Client: A glutamate on a helix of ClpS, the adapter protein of the ATP-dependent Clp protease, faces two arginines of this nanobody. The target comes from an unclassified Rhizobium, and the chains are numbered sequentially, without an antibody scheme.

Target: MSDNDIALKPKARSKPKLDRPKLYKVILVNDDFTPREFVIMVLKAVFRMSEETGYRVMLTAHKLGTSVVVVCAKDIAETKAKEAVDFGKEAGFPLMFVTEPEE

Starting nanobody: EVQLQASGGGLVQAGGSLRLSCAASRSLFLVRIAGWYRQAPGKQRELVASIRLNGRTEYPDSVKGRFAISRDNAENTVYLQMNSLKPEDTAVYYCNTRTFMGEDFWGQGTQVTVSS

This is the structural model for those sequences.
């Protein structure tokens, strides 16, 4: 991180609690090749979404390019993202989920 | 949940061909593996062809080079092309789908009889 805000930084870098868990987002990245029903199936199977919620998440990714799927602990987020990507790999689709810190 | 309707069986002379069809009531994009199995009287059901969503196929040696499985996702149908048929291919043929959620579904079967 550049030092441009060191002395004058708002409280964005000072977390009030040292014991707060660091959470990660799992993010569905849109692509034009994975069939919609397959995306929804993965959201149901891996992330335990309902059909309706999976549909809305898929449409958000289609419309905005990405959609946040879940926010959870790092190890769970990475495991779930890999599991979901592996469904796509097996099927021959470029389905992509990524993780990033919630900040 | 998934209904499978197998058809295309019948009586055919040795050396002949048949094409079996298996129509599915749900999208084949949800099917991890589709397959054809056969069972002759007094024998165990055996796999004769399978096809994955990515197109990878598998065949036992007894039919390799003679049988070809394919899938038509637009028609939600799985096919088995059977060429160079032999009397030992006589059996009831069943289609099967296994979904990505681990569910198995079976069709009712269609009789194939190959005469000498």
């Amino acid at each position: 991180m550049s030092d441009n805000d060191i002395a004058l930084k708002p409280k964005a870098r000072s977390k009030p609690k040292l014991d707060r868990p660091k959470l990660y987002k799992v993010i569905l990245v849109n692509d034009d090749f994975t069939p919609r029903e397959f995306v929804i199936m993965v959201l149901k199977a891996v992330f335990r979404m309902s059909e309706e919620t999976g549909y809305r998440v898929m449409l958000t990714a289609h419309k905005l390019g990405t959609s946040v799927v879940v926010v959870c602990a790092k190890d769970i987020a990475e495991t779930k993202a890999k599991e979901a990507v592996d469904f796509g790999k097996e099927a021959g689709f470029p389905l992509m989920f990524v993780t990033e810190p919630e900040e | 949940e998934v209904q499978l309707q197998a058809s295309g069986g019948g009586l055919v002379q040795a050396g002949g061909s048949l094409r079996l069809s298996c129509a599915a009531s749900r999208s084949l994009f949800l099917v991890r593996i589709a397959g054809w199995y056969r069972q002759a009287p007094g024998k165990q059901r055996e796999l004769v062809a399978s096809i994955r969503l990515n197109g990878r196929t598998e065949y036992p040696d007894s039919v390799k080079g003679r049988f070809a499985i394919s899938r038509d996702n637009a028609e939600n149908t799985v096919y088995l092309q059977m060429n160079s048929l032999k009397p030992e291919d006589t059996a009831v043929y069943y289609c099967n789908t296994r979904t990505f959620m681990g569910e198995d579904f079976w069709g009712q079967g269609t009789q194939v009889t190959v005469s000498s």

How do they meet?

Consultant: Every structure and binding verdict here is computed rather than measured. That glutamate, the target's Glu90, forms salt bridges with the binder's Arg32 and Arg52. In the binder's CDR1, Ser27 hydrogen-bonds to target Glu37, while Phe29 and Leu30 pack nearby. In CDR2, Leu53 and Asn54 lie against target Ala91. In CDR3, Phe100 covers target Phe38, Met41 and Phe87. Each round is compared with the template, the best design so far.

Client: Hypothetically, would Leu53Asn make the binder worse or better?

Consultant: Far worse, by prediction. Leucine rests on the target's Phe38, Ala91 and Phe93, whereas asparagine yields no reliable complex. A polar amide probably suits that greasy patch poorly.

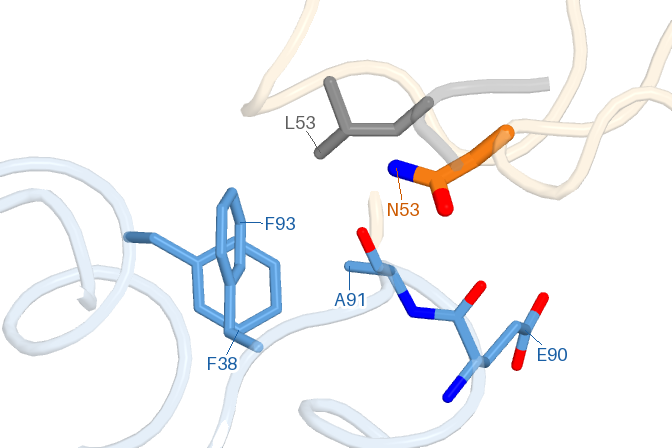
Leu53Asn near target Phe38, Ala91 and Phe93, with the old side chain gray, the new one orange and target residues blue. These views use one predicted model apiece and draw its polar contacts as dashes; the description keeps to bonds found in a majority of the models.

Client: What happens to predicted binding in the Arg32His variant?

Consultant: It likely drops sharply. Arginine both packs against target Glu90 and pairs with its charge. Histidine, shorter and mostly neutral, presumably cannot do the same, and the docking becomes uncertain.

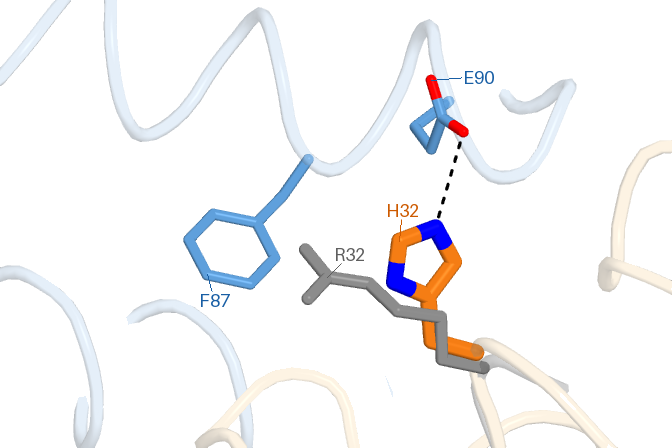
Arg32His beside target Phe87 and Glu90.

Client: If we swap in Arg32Glu, does the modelled binder hold on any differently?

Consultant: Yes, it is expected to lose much of its hold. No dependable arrangement emerges, plausibly because an acid facing target Glu90 turns attraction into repulsion.

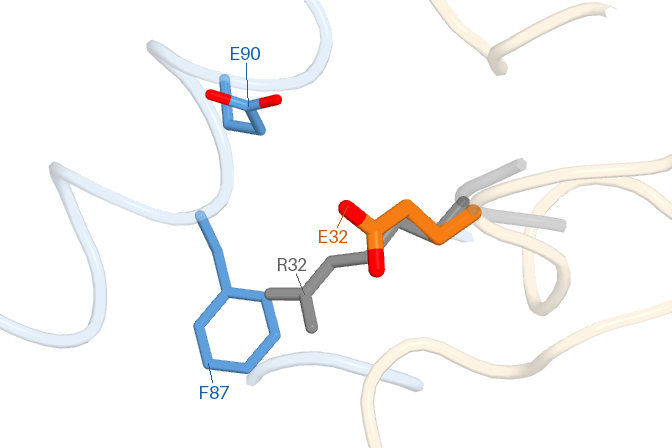
Arg32Glu beside target Phe87 and Glu90.

Client: How would you characterise the impact of Arg32Tyr on the bound state?

Consultant: The computed bound state is strongly destabilised, with no trustworthy placement. Tyrosine offers bulk and a hydroxyl, but no positive charge for target Glu90.

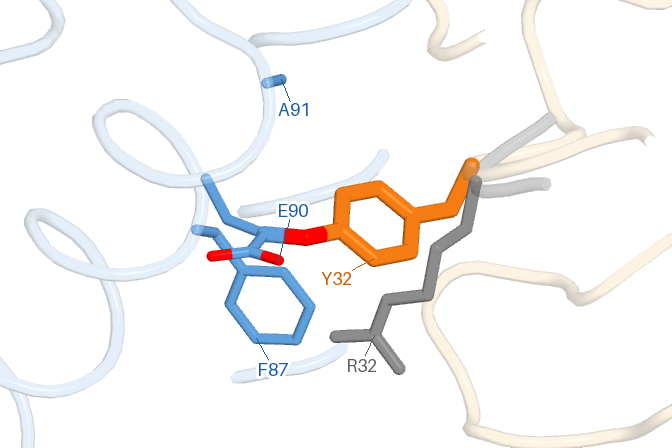
Arg32Tyr with target Phe87, Glu90 and Ala91.

Client: Comment on whether Met101Phe, in CDR3, favours or disfavours binding.

Consultant: It is predicted to do neither. Methionine only grazes target Met41, while the ring packs against Met41 and Ala45. The added contact brings no evident gain, so the template keeps methionine.

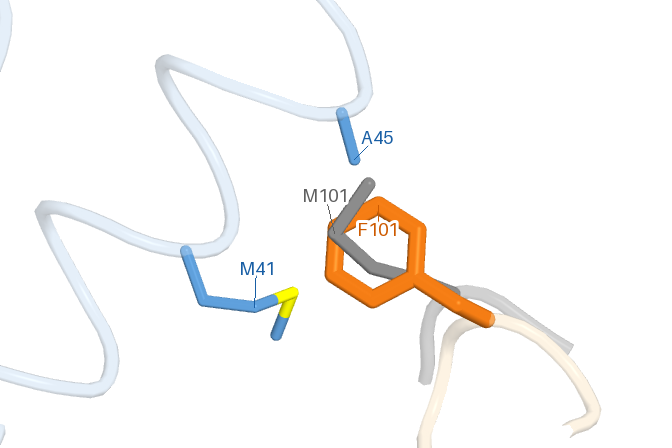
Met101Phe near target Met41 and Ala45.

Client: Would Leu30Lys make the binder worse or better?

Consultant: Worse, in the prediction. Leucine lies against target Glu37 and Met41. Lysine might seem a natural partner for that glutamate, but the model cannot settle on a complex.

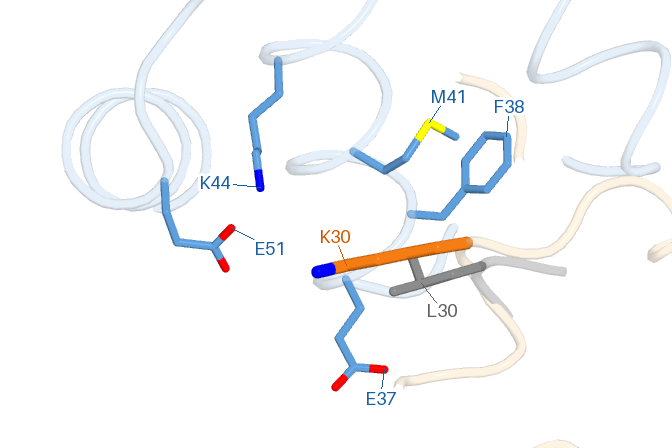
Leu30Lys with target Glu37, Phe38, Met41, Lys44 and Glu51.

Client: What happens to binding with Leu53Tyr?

Consultant: It is expected to go down. Leucine's packing on target Phe38, Ala91 and Phe93 gives way to an uncertain docking. The ring may be too bulky for the space.

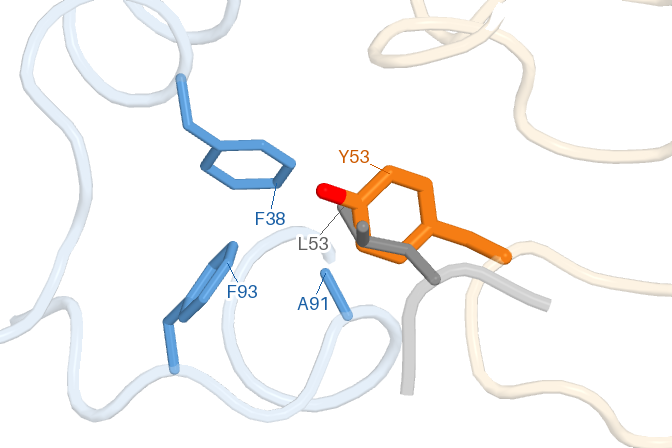
Leu53Tyr near target Phe38, Ala91 and Phe93.

Client: With Leu30Asn, does the binder hold on any differently?

Consultant: Yes, it is predicted to hold on better, and this becomes the template. Asparagine stays against target Met41 but leaves Glu37, and the binder's Phe29 loses touch with target Phe93. Those losses don't explain the gain, though a compact polar group may be more comfortable than leucine near an acid.

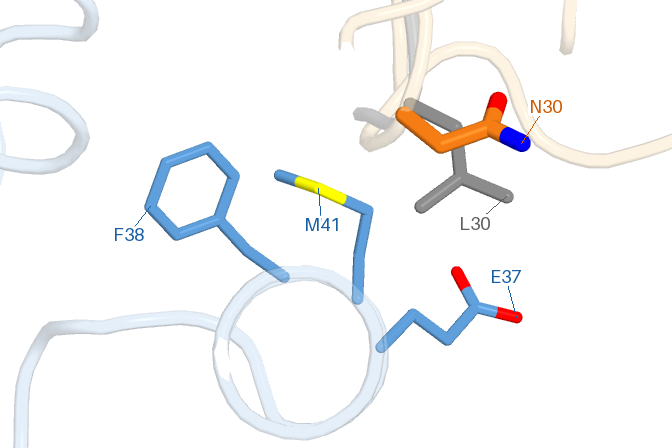
Leu30Asn with target Glu37, Phe38 and Met41.

Client: How does Leu53Gly affect the bound state?

Consultant: The modelled bound state is stabilised, so glycine joins Asn30 in the template. Leucine's hydrophobic packing disappears, and glycine just brushes target Glu90, Ala91 and Gly92, but its neighbours adjust. The binder's Arg52 now packs against Glu90, and Phe29 regains target Phe93. Its Asn54 leaves Ala91 and trades a hydrogen bond to the Glu90 backbone for one to the backbone of target Lys89. Removing the side chain may let CDR2 settle more snugly.

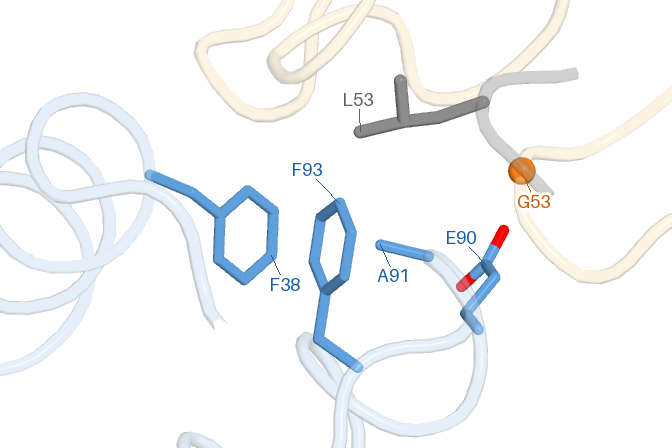
Leu53Gly near target Phe38, Glu90, Ala91 and Phe93.

Client: Does Gly53Lys favour or disfavour binding?

Consultant: It strongly disfavours predicted binding, and no credible complex remains. A long, charged chain probably cannot fit where glycine skims target Glu90 and Ala91.

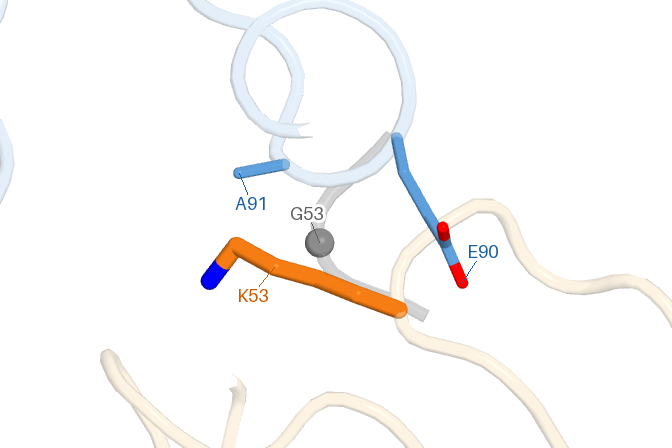
Gly53Lys beside target Glu90 and Ala91.

Client: Hypothetically, is Gly53Met worse or better?

Consultant: Far worse, as computed. Methionine does pack on target Ala91 and Phe93, but the gains that came with glycine vanish: binder Phe29 against Phe93, Arg52's packing on Glu90, and Asn54's bond to the Lys89 backbone. Filling this spot seems to cost more nearby than it earns.

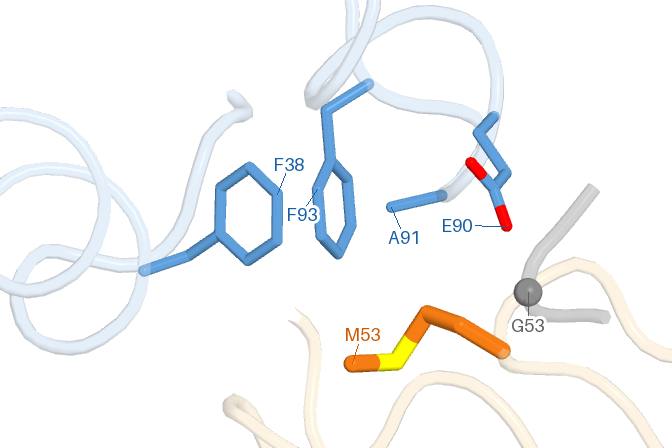
Gly53Met with target Phe38, Glu90, Ala91 and Phe93.

Client: What happens to binding in the Gly53Asn variant?

Consultant: It likely falls steeply, with the predicted placement again unreliable. Even a modest side chain appears to disturb the loop's fit beside target Ala91.

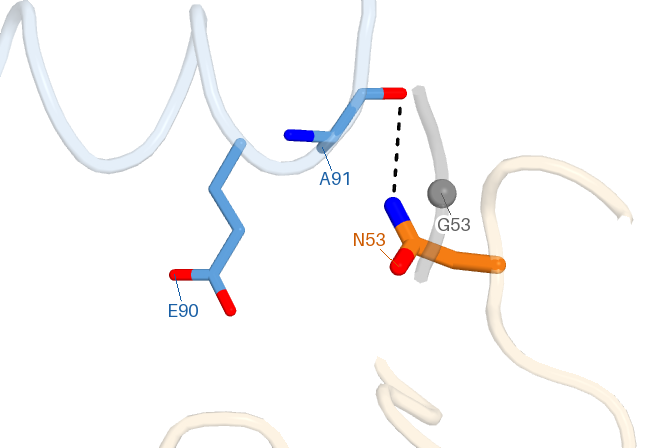
Gly53Asn beside target Glu90 and Ala91.

Client: If we swap Arg32Tyr into the current template, does the hold change?

Consultant: Yes, the predicted hold is much weaker, and no convincing complex replaces the one bridged to target Glu90. The substitutions at binder positions 30 and 53 apparently cannot make up for that charge.

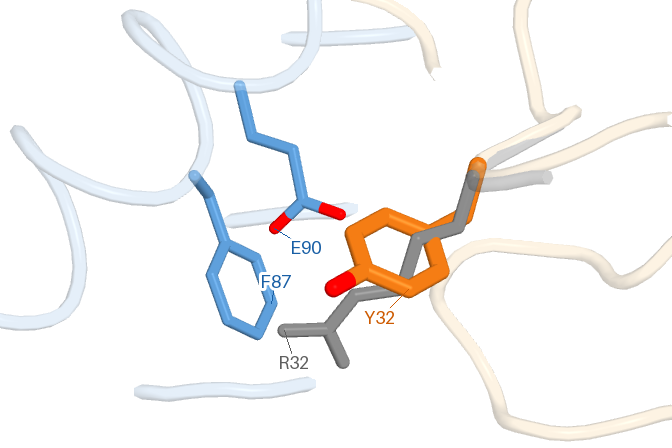
Arg32Tyr laid onto the earlier design's pose, with target Phe87 and Glu90.

Client: How would you characterise the impact of Asn30Tyr?

Consultant: The computed bound state is greatly destabilised. Tyrosine keeps target Met41 and adds Glu37, but the binder's Phe100 loses its packing on target Glu90. The large ring may nudge the nanobody out of position.

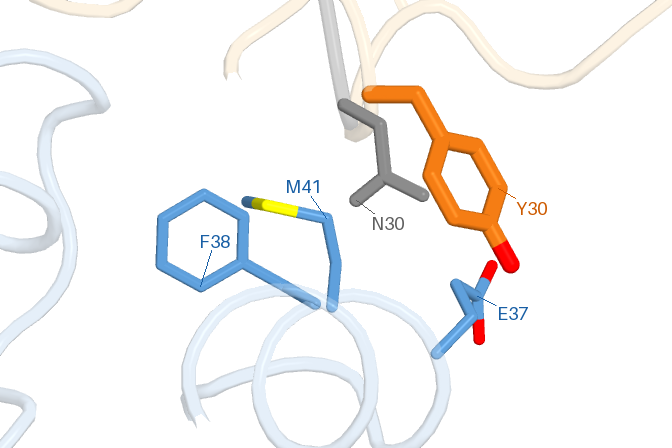
Asn30Tyr with target Glu37, Phe38 and Met41.

Client: Comment on whether Phe29Val favours or disfavours binding.

Consultant: It favours binding in the model, and the template takes it on. Valine retains phenylalanine's contacts with target Pro35, Glu37 and Phe93, and also reaches Phe38. The small, branched group probably nestles more closely among these residues.

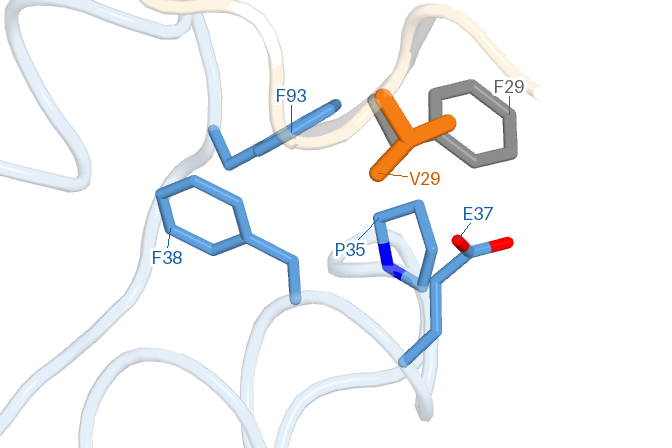
Phe29Val among target Pro35, Glu37, Phe38 and Phe93.

Client: Would Asn54Ser make the binder worse or better?

Consultant: Worse, by prediction. Both residues make a backbone-to-backbone hydrogen bond with target Glu90, but only asparagine also packs against it and bonds to the backbone of target Lys89. Serine is presumably too short for those jobs.

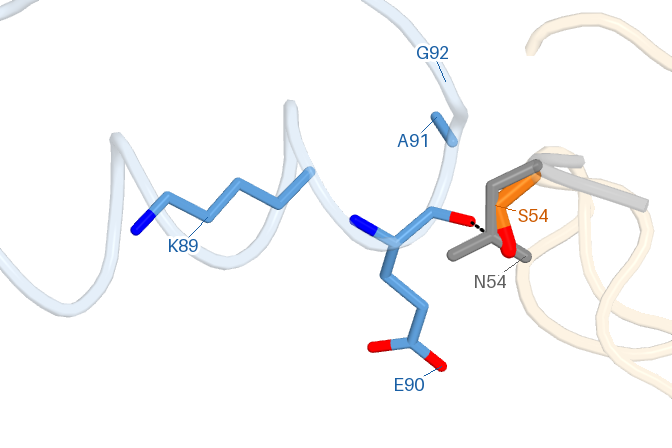
Asn54Ser with target Lys89, Glu90, Ala91 and Gly92.

Client: What happens to binding with Ser27Tyr?

Consultant: It is expected to drop sharply. Serine has only slight contact with target Glu37 in this template. Tyrosine packs against it, but the binder's Val29 comes away from target Phe38, suggesting that bulk here unseats CDR1.

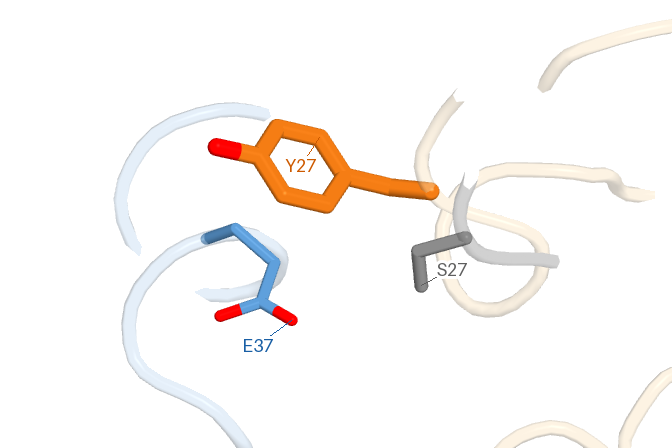
Ser27Tyr beside target Glu37.

Client: If we swap in Asn30Lys, does the binder hold on any differently?

Consultant: Yes, it loses some predicted hold. Both residues pack on target Met41, so the contacts leave the difference unexplained. Lysine gains no salt bridge to target Glu37.

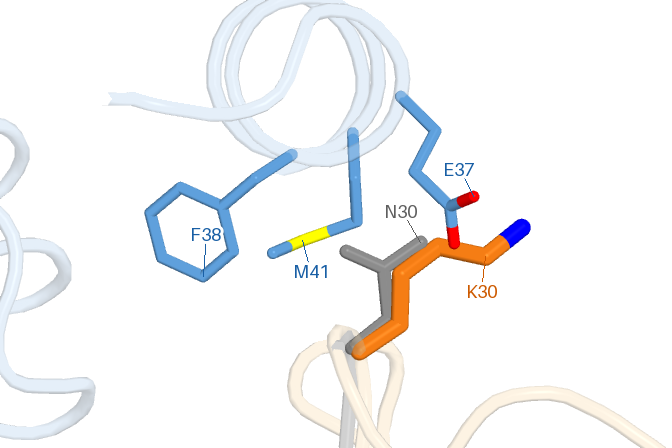
Asn30Lys with target Glu37, Phe38 and Met41.

Client: How does Arg52Lys affect the bound state?

Consultant: The modelled bound state is essentially unaltered. Lysine preserves both the packing and the salt bridge with target Glu90, so either positive side chain seems to serve. The template keeps arginine.

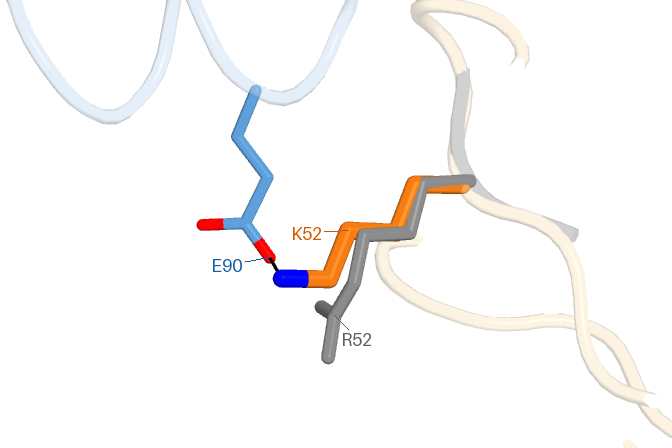
Arg52Lys beside target Glu90.

Client: Which design comes out best overall?

Consultant: Phe29Val/Leu30Asn/Leu53Gly, which is predicted to bind far better than the starting nanobody, with a confidently modelled interface.

Its sequence: EVQLQASGGGLVQAGGSLRLSCAASRSLVNVRIAGWYRQAPGKQRELVASIRGNGRTEYPDSVKGRFAISRDNAENTVYLQMNSLKPEDTAVYYCNTRTFMGEDFWGQGTQVTVSS

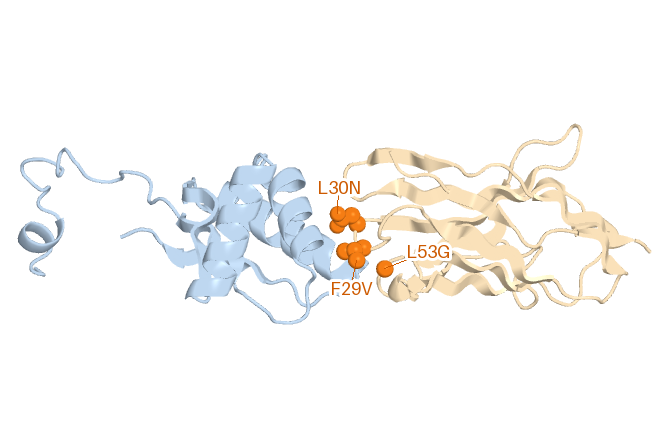
The whole final complex, with the target pale blue, the binder pale orange and the side chains that differ from the start as orange spheres.

Client: So what does this target want from a binder?

Consultant: The predictions favour positive charge around its Glu90: arginine at binder position 32, and arginine or lysine at 52. They favour glycine at 53, whose backbone hydrogen-bonds to that of Glu90 in the final model, and asparagine at 54 to reach the Lys89 backbone.

On the hydrophobic side, they favour compact valine at binder position 29, against target Pro35, Phe38 and Phe93, and asparagine at 30, beside Met41. The binder's Phe100 spans target Phe38, Met41, Phe87, Glu90 and Ala91, though no round tests replacing it. Methionine and phenylalanine do about equally well at 101.

They disfavour losing the charge at binder position 32, restoring a side chain at 53, shortening 54 to serine, and placing tyrosine at 27 or 30 or lysine at 30. All three retained substitutions make a side chain more compact or remove it, which suggests that this site rewards a close fit more than added bulk.